# Refining a nanobody against a molybdopterin synthase sulfur carrier

The target is the sulfur carrier subunit of molybdopterin synthase from a Chloroflexota bacterium, a small protein involved in making the molybdenum cofactor.

Target sequence: MHDADSNEKVVVYLPAHMRGQAADRSEVFAEPGSLMDIIMSVVQQFPDLESDLLRGIQERDIAIAIDELITENDPTTQVKAGSEIRLLPAIAGG

The binder is a nanobody (VHH), starting from this sequence: QVQLVESGGGLVQAGGSLRLSCTASGYDGIFPYMAWYRQAPGKERELVAAITDDLIPLYADSVKGRFTISRDNTKNTVSLQMDSLKPEDTAVYYCNADAASSSGYGSDDFWGQGTQVTVSS

Computed backbone of the complex, before any changes:
Amino acid sequence: MHDADSNEKVVVYLPAHMRGQAADRSEVFAEPGSLMDIIMSVVQQFPDLESDLLRGIQERDIAIAIDELITENDPTTQVKAGSEIRLLPAIAGG
Amino acid sequence: QVQLVESGGGLVQAGGSLRLSCTASGYDGIFPYMAWYRQAPGKERELVAAITDDLIPLYADSVKGRFTISRDNTKNTVSLQMDSLKPEDTAVYYCNADAASSSGYGSDDFWGQGTQVTVSS
Repeated sequence: MHDADSNEKVVVYLPAHMRGQAADRSEVFAEPGSLMDIIMSVVQQFPDLESDLLRGIQERDIAIAIDELITENDPTTQVKAGSEIRLLPAIAGG
Repeated sequence: QVQLVESGGGLVQAGGSLRLSCTASGYDGIFPYMAWYRQAPGKERELVAAITDDLIPLYADSVKGRFTISRDNTKNTVSLQMDSLKPEDTAVYYCNADAASSSGYGSDDFWGQGTQVTVSS
């Protein structure tokens, strides 16, 4: 599992309640790019995550942090190689 | 029953500091994350800071560099050290903790009653 976590990738840390849908992994690697592309890469690697991730992000039940900064859920945000994305269960925006 | 109890709010002059603290009781385990939200009059509630169970702090841009979140997993306590306070930090601050759910998106959310922070100029 060495080259997959290199400085050339983005690591996505899953919320604890989703890890069972990702073979008990806490982290998933993706190519850098837009936030939407990274999320879709996670879904392609672990299809059971699709409903929870996409709906949670769309409905703001999941907060997204990039490199320790809590961000808006803007799907076009560019995420650089070596960055860390954390997906947090957000307390309903409303 | 899970209960969150907040403390440390109050009135402070601009440039001053406050430390908020929140302790969760009635939960068997370690919350995946704990957080502070705030809501100013006439504004939507916003996430200010969160901290993961492995102690990674996360901050809103408006407070990064001024606020420091920390937690003690053995006591299920989360704290928010607020330095260099500004009048725009005036809000009710809410402690939040989330319990993992096996059901998918959404979670069992727990909230404190809120503590008022008022920063005078």

Numbering is sequential along each chain, with no antibody scheme applied. The site on the target spans a helix (Ala16, His17, Gly20), a strand surface (Ala63, Ala65, Arg86, Leu88, Pro89), the loop from Asp67 to Ile70, and the C-terminal tail from Ala90 onward.

All structures and changes in binding described here are computed, and none is measured. Each candidate makes replacements in the working design, the best nanobody so far, and is compared with it.

## Candidate 1: Y33F/L58M

Tyr33 in CDR1 rests against target Leu88 and Pro89, hydrogen bonding to the latter's backbone. Leu58 in CDR2 sits among target Ala65, Glu68, Ile70, Arg86 and Leu88. The pair is predicted to be tolerated, without a gain, so the starting design stays. Both new side chains keep the same neighbors, although Phe33 cannot make the hydrogen bond. Nonpolar contact may matter more here than the hydroxyl.

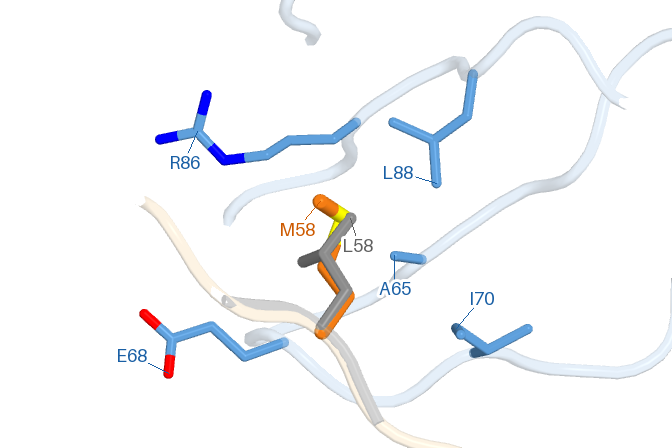
L58M among target Ala65, Glu68, Ile70, Arg86 and Leu88, with the old side chain gray, the new one orange and target residues blue. Throughout, dashed lines are the polar contacts of just the one model drawn; the text counts only contacts that most of the models share.

## Candidate 2: N96M

Asn96, at the base of CDR3, has no consistent contact with the target. The candidate ranks about the same and is not kept. Methionine finds no steady partner either, so its added hydrophobic surface apparently goes unused.

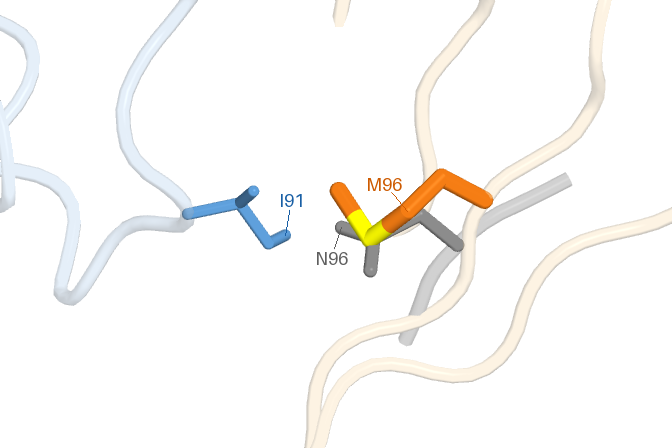
N96M with target Ile91.

## Candidate 3: N96Q/S101D

Neither Asn96 nor Ser101, also in CDR3, touches the target reliably. The result is computed to be neutral, and the working design stands. Gln96 only grazes target Ile91 and Asp101 has no lasting contact, probably leaving both too peripheral to matter.

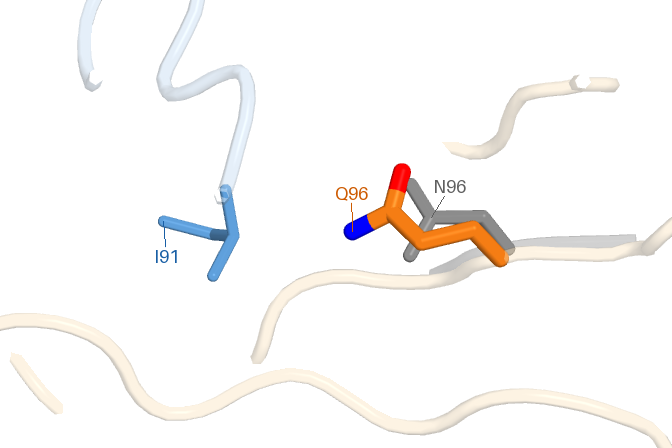
N96Q with target Ile91.

## Candidate 4: D98L/S107G

In CDR3, Asp98 lies against target Pro89, which Ser107 just brushes. This candidate ranks worse and is dropped. It has no reliably modelled pose, so contacts cannot explain the result. Losing a polar group at 98 or loosening the loop with glycine could each contribute.

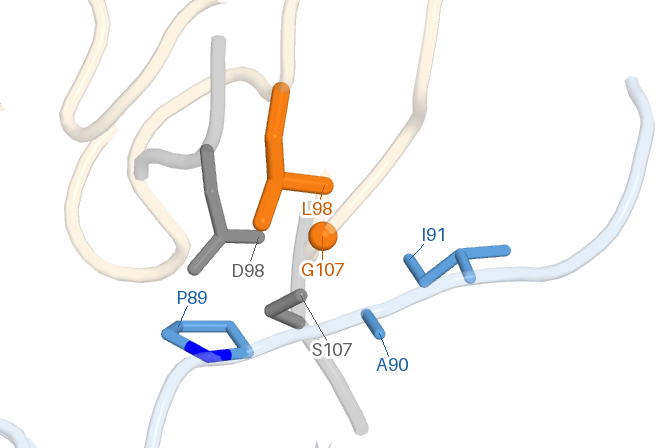
D98L/S107G with target Pro89, Ala90 and Ile91.

## Candidate 5: L58K/S107D

Leu58 occupies the patch between target Ile70 and Leu88, while Ser107 is at the fringe of target Pro89. The pair is predicted to be severely damaging and is discarded. No dependable pose emerges. Burying lysine's charge in a largely nonpolar patch near target Arg86 is a plausible cost, though Asp107 may share the blame.

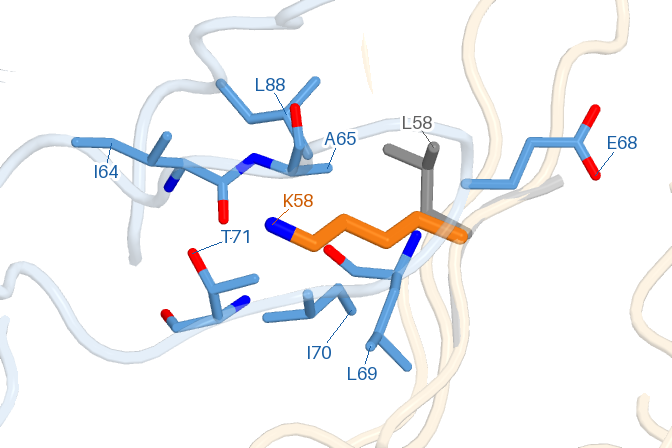
L58K, with the variant laid onto the earlier design's pose, near target Ala65, Glu68, Ile70 and Leu88.

## Candidate 6: A100L/D109S

Both positions are in CDR3, where Ala100 makes no steady contact and Asp109 leans on target Ile91. The change is computed to be favorable, and this becomes the working design. Leu100 now reaches target His17, while Ser109 has no stable partner. The gain could come from covering part of the helix, from removing a charge beside a hydrophobic residue, or from both.

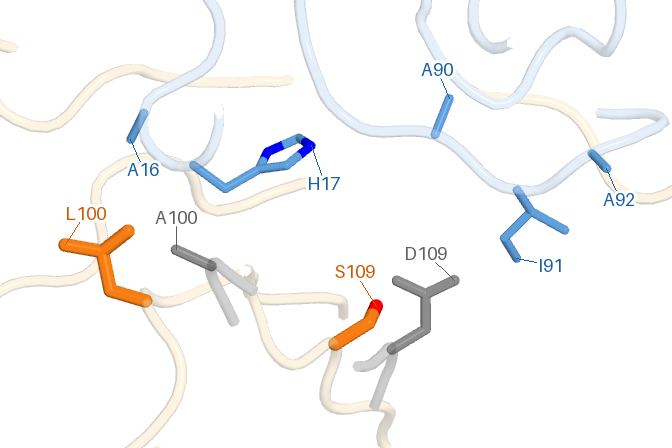
A100L/D109S with target Ala16, His17 and Ile91.

## Candidate 7: P57S/L100A

Pro57 in CDR2 contacts target Glu68, and Leu100 contacts target His17. The candidate ranks worse, so both residues stay. Ser57 hardly meets Glu68 and Ala100 loses the helix, although binder Tyr33 regains a hydrogen bond to the target Pro89 backbone. This fits a useful role for Leu100, but losing proline's rigidity may also count.

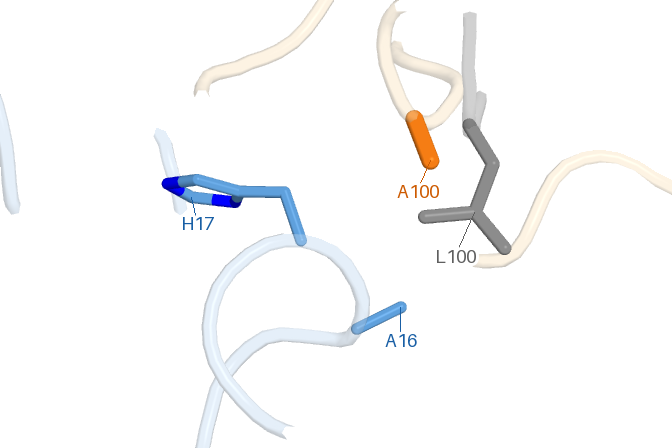
L100A with target Ala16 and His17.

## Candidate 8: L58I/Y59F

Leu58 fills its patch on the target, and neighboring Tyr59 forms backbone-to-backbone hydrogen bonds with target Glu68 and Ile70. The outcome is computed to be strongly unfavorable, and the pair is rejected. The complex cannot be modelled with confidence. Phenylalanine leaves the backbone groups intact, so I would suspect Ile58, whose branch close to the main chain gives it a different shape from leucine.

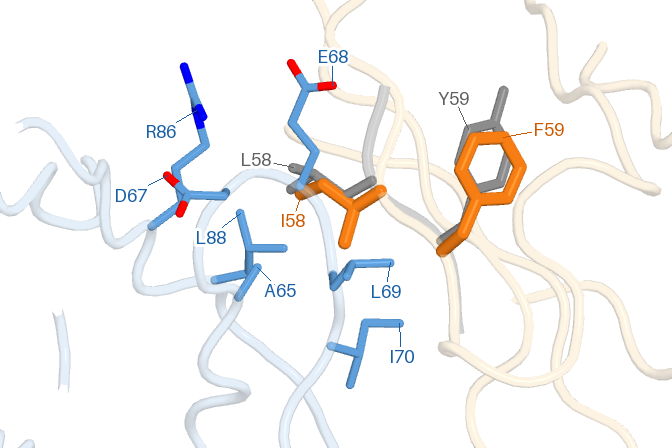
L58I/Y59F with target Ala65, Glu68, Ile70, Arg86 and Leu88.

## Candidate 9: Y33I/G106L

In the working design, Tyr33 covers target Leu88 and Pro89 and hydrogen bonds to the backbone of target Leu14. Gly106 in CDR3 skims target His17. This candidate ranks far worse and is set aside. With no trustworthy pose, the cause stays open: isoleucine may fit poorly at 33, or CDR3 may need a conformation that only glycine adopts easily.

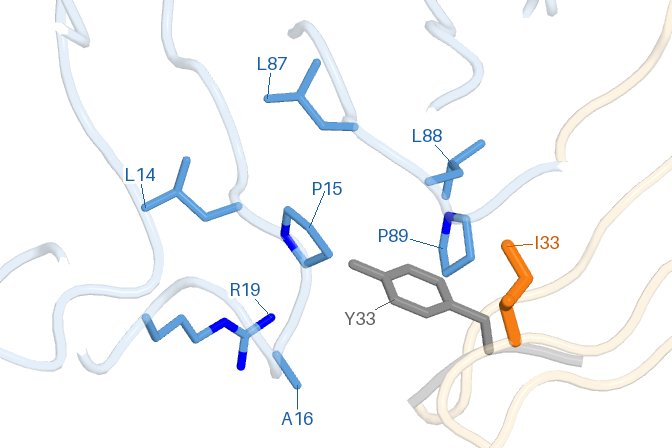
Y33I with target Leu14, Leu88 and Pro89.

## Candidate 10: P32T/D98N

Pro32 in CDR1 sits against target Ala16, and Asp98 against target Pro89. The pair is predicted to be advantageous, and both replacements are carried forward. Thr32 only grazes Ala16, Asn98 has no steady contact, and binder Tyr33 hydrogen bonds to the Pro89 backbone again. These contacts do not readily explain the gain, though removing a charge beside a nonpolar surface may help.

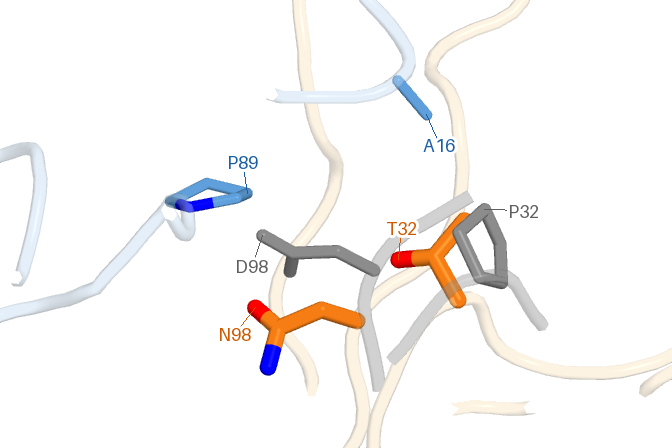
P32T/D98N with target Ala16 and Pro89.

## Candidate 11: Y33L

Tyr33 lies over target Leu88 and Pro89, with its hydrogen bond to the Pro89 backbone. This single replacement ranks better and enters the working design. Leu33 keeps both nonpolar contacts without the bond. Elsewhere, binder Lys64 gains a salt bridge to target Glu68 and binder Asn98 meets Pro89, while binder Pro57 and Ser107 lose their contacts with Glu68 and Pro89, respectively. The smaller side chain may let the nanobody settle into a better fit.

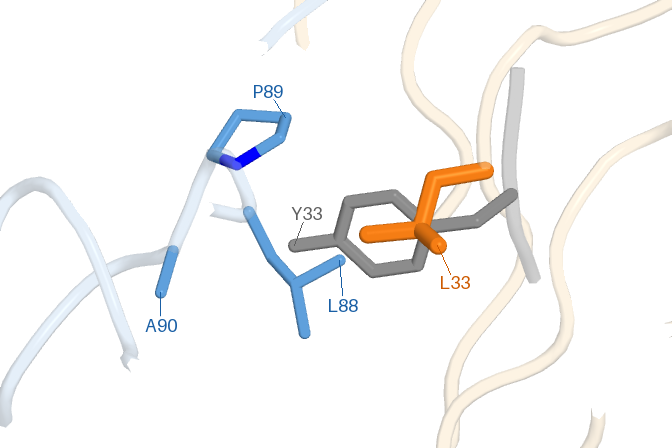
Y33L with target Leu88, Pro89 and Ala90.

## Candidate 12: L58M/N98D

Leu58 holds its usual patch around target Ile70 and Leu88, and Asn98 touches target Pro89. The combination is computed to be unfavorable and is not adopted. Met58 and Asp98 keep the same partners. Since methionine was tolerated in candidate 1, the restored charge at 98 is the likelier cause.

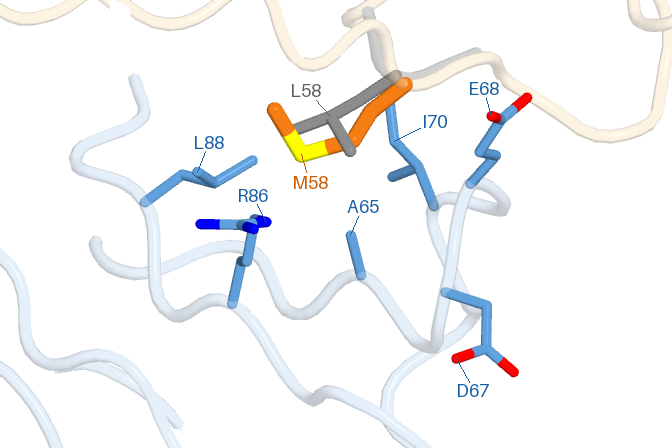
L58M with target Ala65, Glu68, Ile70, Arg86 and Leu88.

## Candidate 13: T32I/I56L

Thr32 now contacts target Ala16, and Ile56 in CDR2 contacts target Arg86. The pair is predicted to be very damaging, leaving the working design as it is. Both new residues actually touch more of the target, Ile32 adding Pro89 and Leu56 adding Glu68. The contacts do not account for the loss, although crowding is possible. Extra contact need not mean a better fit.

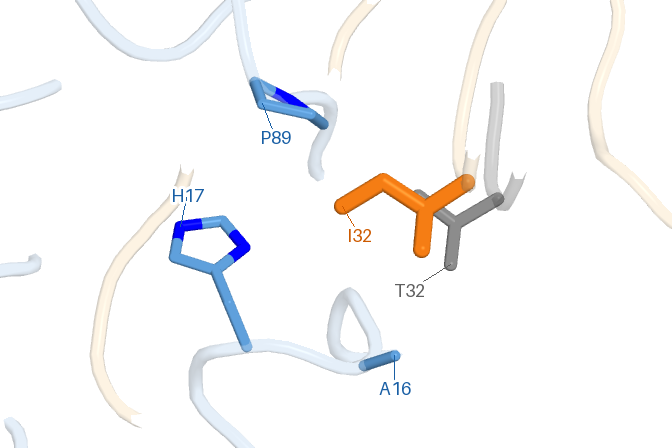
T32I with target Ala16, His17 and Pro89.

## Candidate 14: G104Y

Gly104 in CDR3 makes only glancing contact with target His17. The candidate ranks level with the working design and is not retained. Tyr104 has no steady partner, so the ring probably points into solvent.

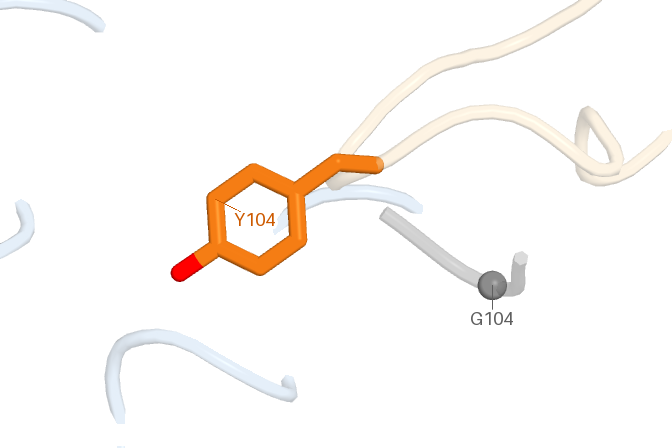
G104Y, with the old binder laid onto the new pose and no target residue close enough to draw.

## Candidate 15: L58F/N98K

Leu58 nestles between target Ile70 and Leu88, and Asn98 adjoins target Pro89. The candidate ranks much worse and is abandoned. No convincing pose is found. A rigid ring may overfill the patch at 58, and lysine brings a charge back to 98, but their effects cannot be separated.

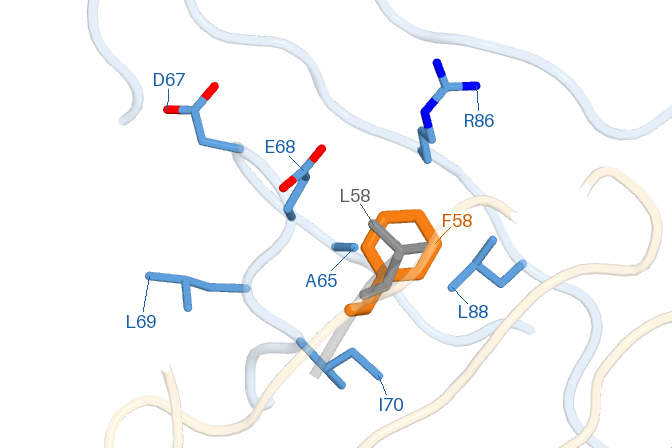
L58F with target Ala65, Glu68, Ile70, Arg86 and Leu88.

## Candidate 16: L100R

Leu100 rests on both Ala16 and His17 of the target helix. Arginine is computed to be unfavorable, so leucine stays. Arg100 keeps Ala16 but loses His17. Together with the alanine in candidate 7, this suggests that the position needs a nonpolar side chain large enough to cover the histidine.

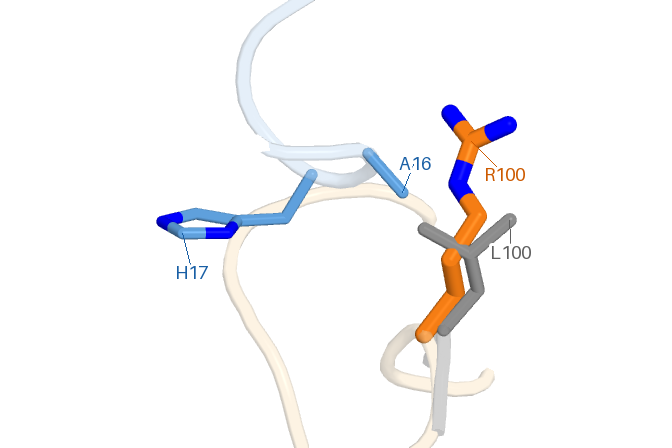
L100R with target Ala16 and His17.

## Candidate 17: Y59M

Tyr59 pairs through its backbone with target Glu68 and Ile70. The replacement is predicted to be tolerated but brings no advantage, and it is not kept. Met59 preserves those hydrogen bonds, as expected for a main-chain interaction. Meanwhile, target Glu68 gains contact with binder Ile56 and loses its salt bridge to binder Lys64.

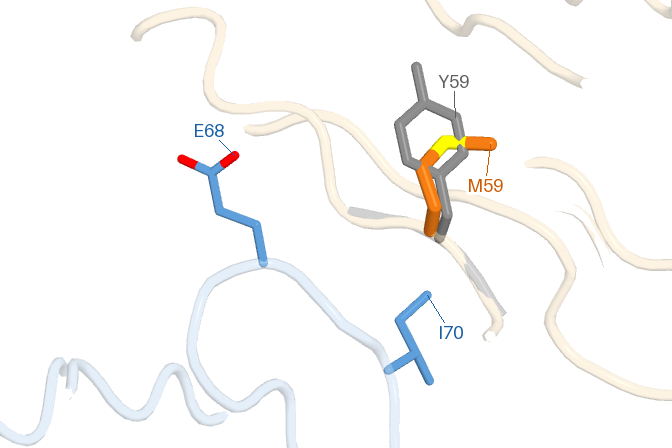
Y59M with target Glu68 and Ile70.

## Candidate 18: S102P/S109F

In CDR3, Ser102 has no regular target contact and Ser109 just brushes target Ile91. This pair ranks better and becomes the working design. Phe109 spreads across target Pro89, Ala90 and Ile91, and binder Ser107 trades its packing against target His17 for a hydrogen bond to it. The ring covering the nonpolar tail is the likeliest source of the gain. Pro102 still has no steady partner, but it could help by stiffening the loop.

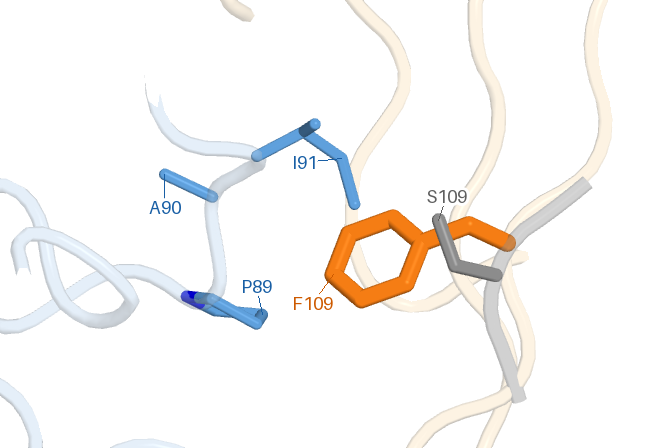
S109F with target Pro89, Ala90 and Ile91.

## Candidate 19: Y59F/Y105L

Tyr59 makes its backbone bonds to target Glu68 and Ile70, and Tyr105 in CDR3 lightly touches target His17 and Gly20. The result is computed to be essentially unchanged, so the working design stands. Phe59 keeps the bonds and Leu105 still grazes His17. That phenylalanine is tolerated here strengthens the suspicion against Ile58 in candidate 8.

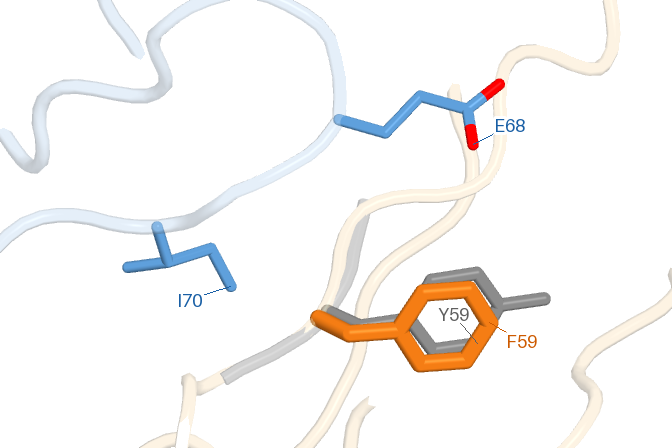
Y59F with target Glu68 and Ile70.

## The final design

The best design overall is candidate 18, which carries P32T/Y33L/D98N/A100L/S102P/D109F relative to the start. It ranks far better than the starting nanobody in predicted binding, and its interface is modelled with confidence.

Final sequence: QVQLVESGGGLVQAGGSLRLSCTASGYDGIFTLMAWYRQAPGKERELVAAITDDLIPLYADSVKGRFTISRDNTKNTVSLQMDSLKPEDTAVYYCNANALSPSGYGSDFFWGQGTQVTVSS

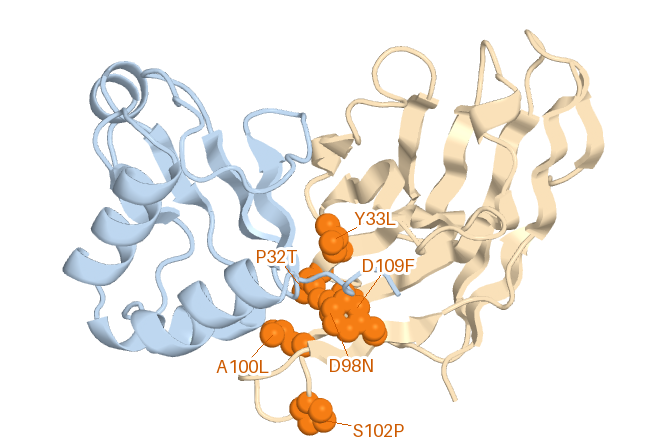
The whole final complex, with the target pale blue, the binder pale orange and side chains that differ from the start as orange spheres.

## What this target wants from a binder

The predictions favor nonpolar side chains of the right shape at four binder positions. Leu58 fits the patch around target Ala65, Ile70 and Leu88, where methionine also appears acceptable. Leu33 covers target Leu88 and Pro89, and ranks above tyrosine despite giving up a hydrogen bond. Leu100 covers target Ala16 and His17, and Phe109 lies along target Pro89 to Ile91.

The modelled framework adds support that no candidate tests directly: Tyr37 and Trp111 at target Ile91, Leu47 at target Ile70, and Lys64 paired with target Glu68. Binder position 59 supplies backbone hydrogen bonds, and tyrosine, methionine and phenylalanine all serve. Beside target Pro89, neutral, polar Asn98 looks preferable to a charged residue.

The predictions argue against arginine at 100. They also caution against lysine, isoleucine or phenylalanine at 58, isoleucine at 33, and T32I/I56L, though each of those results comes from two replacements made together. Changes at peripheral positions 96, 101, 104 and 105 bring no computed benefit. What the predictions favor is close, uncharged coverage of the target's nonpolar patches, with the CDR2 backbone pairing left intact.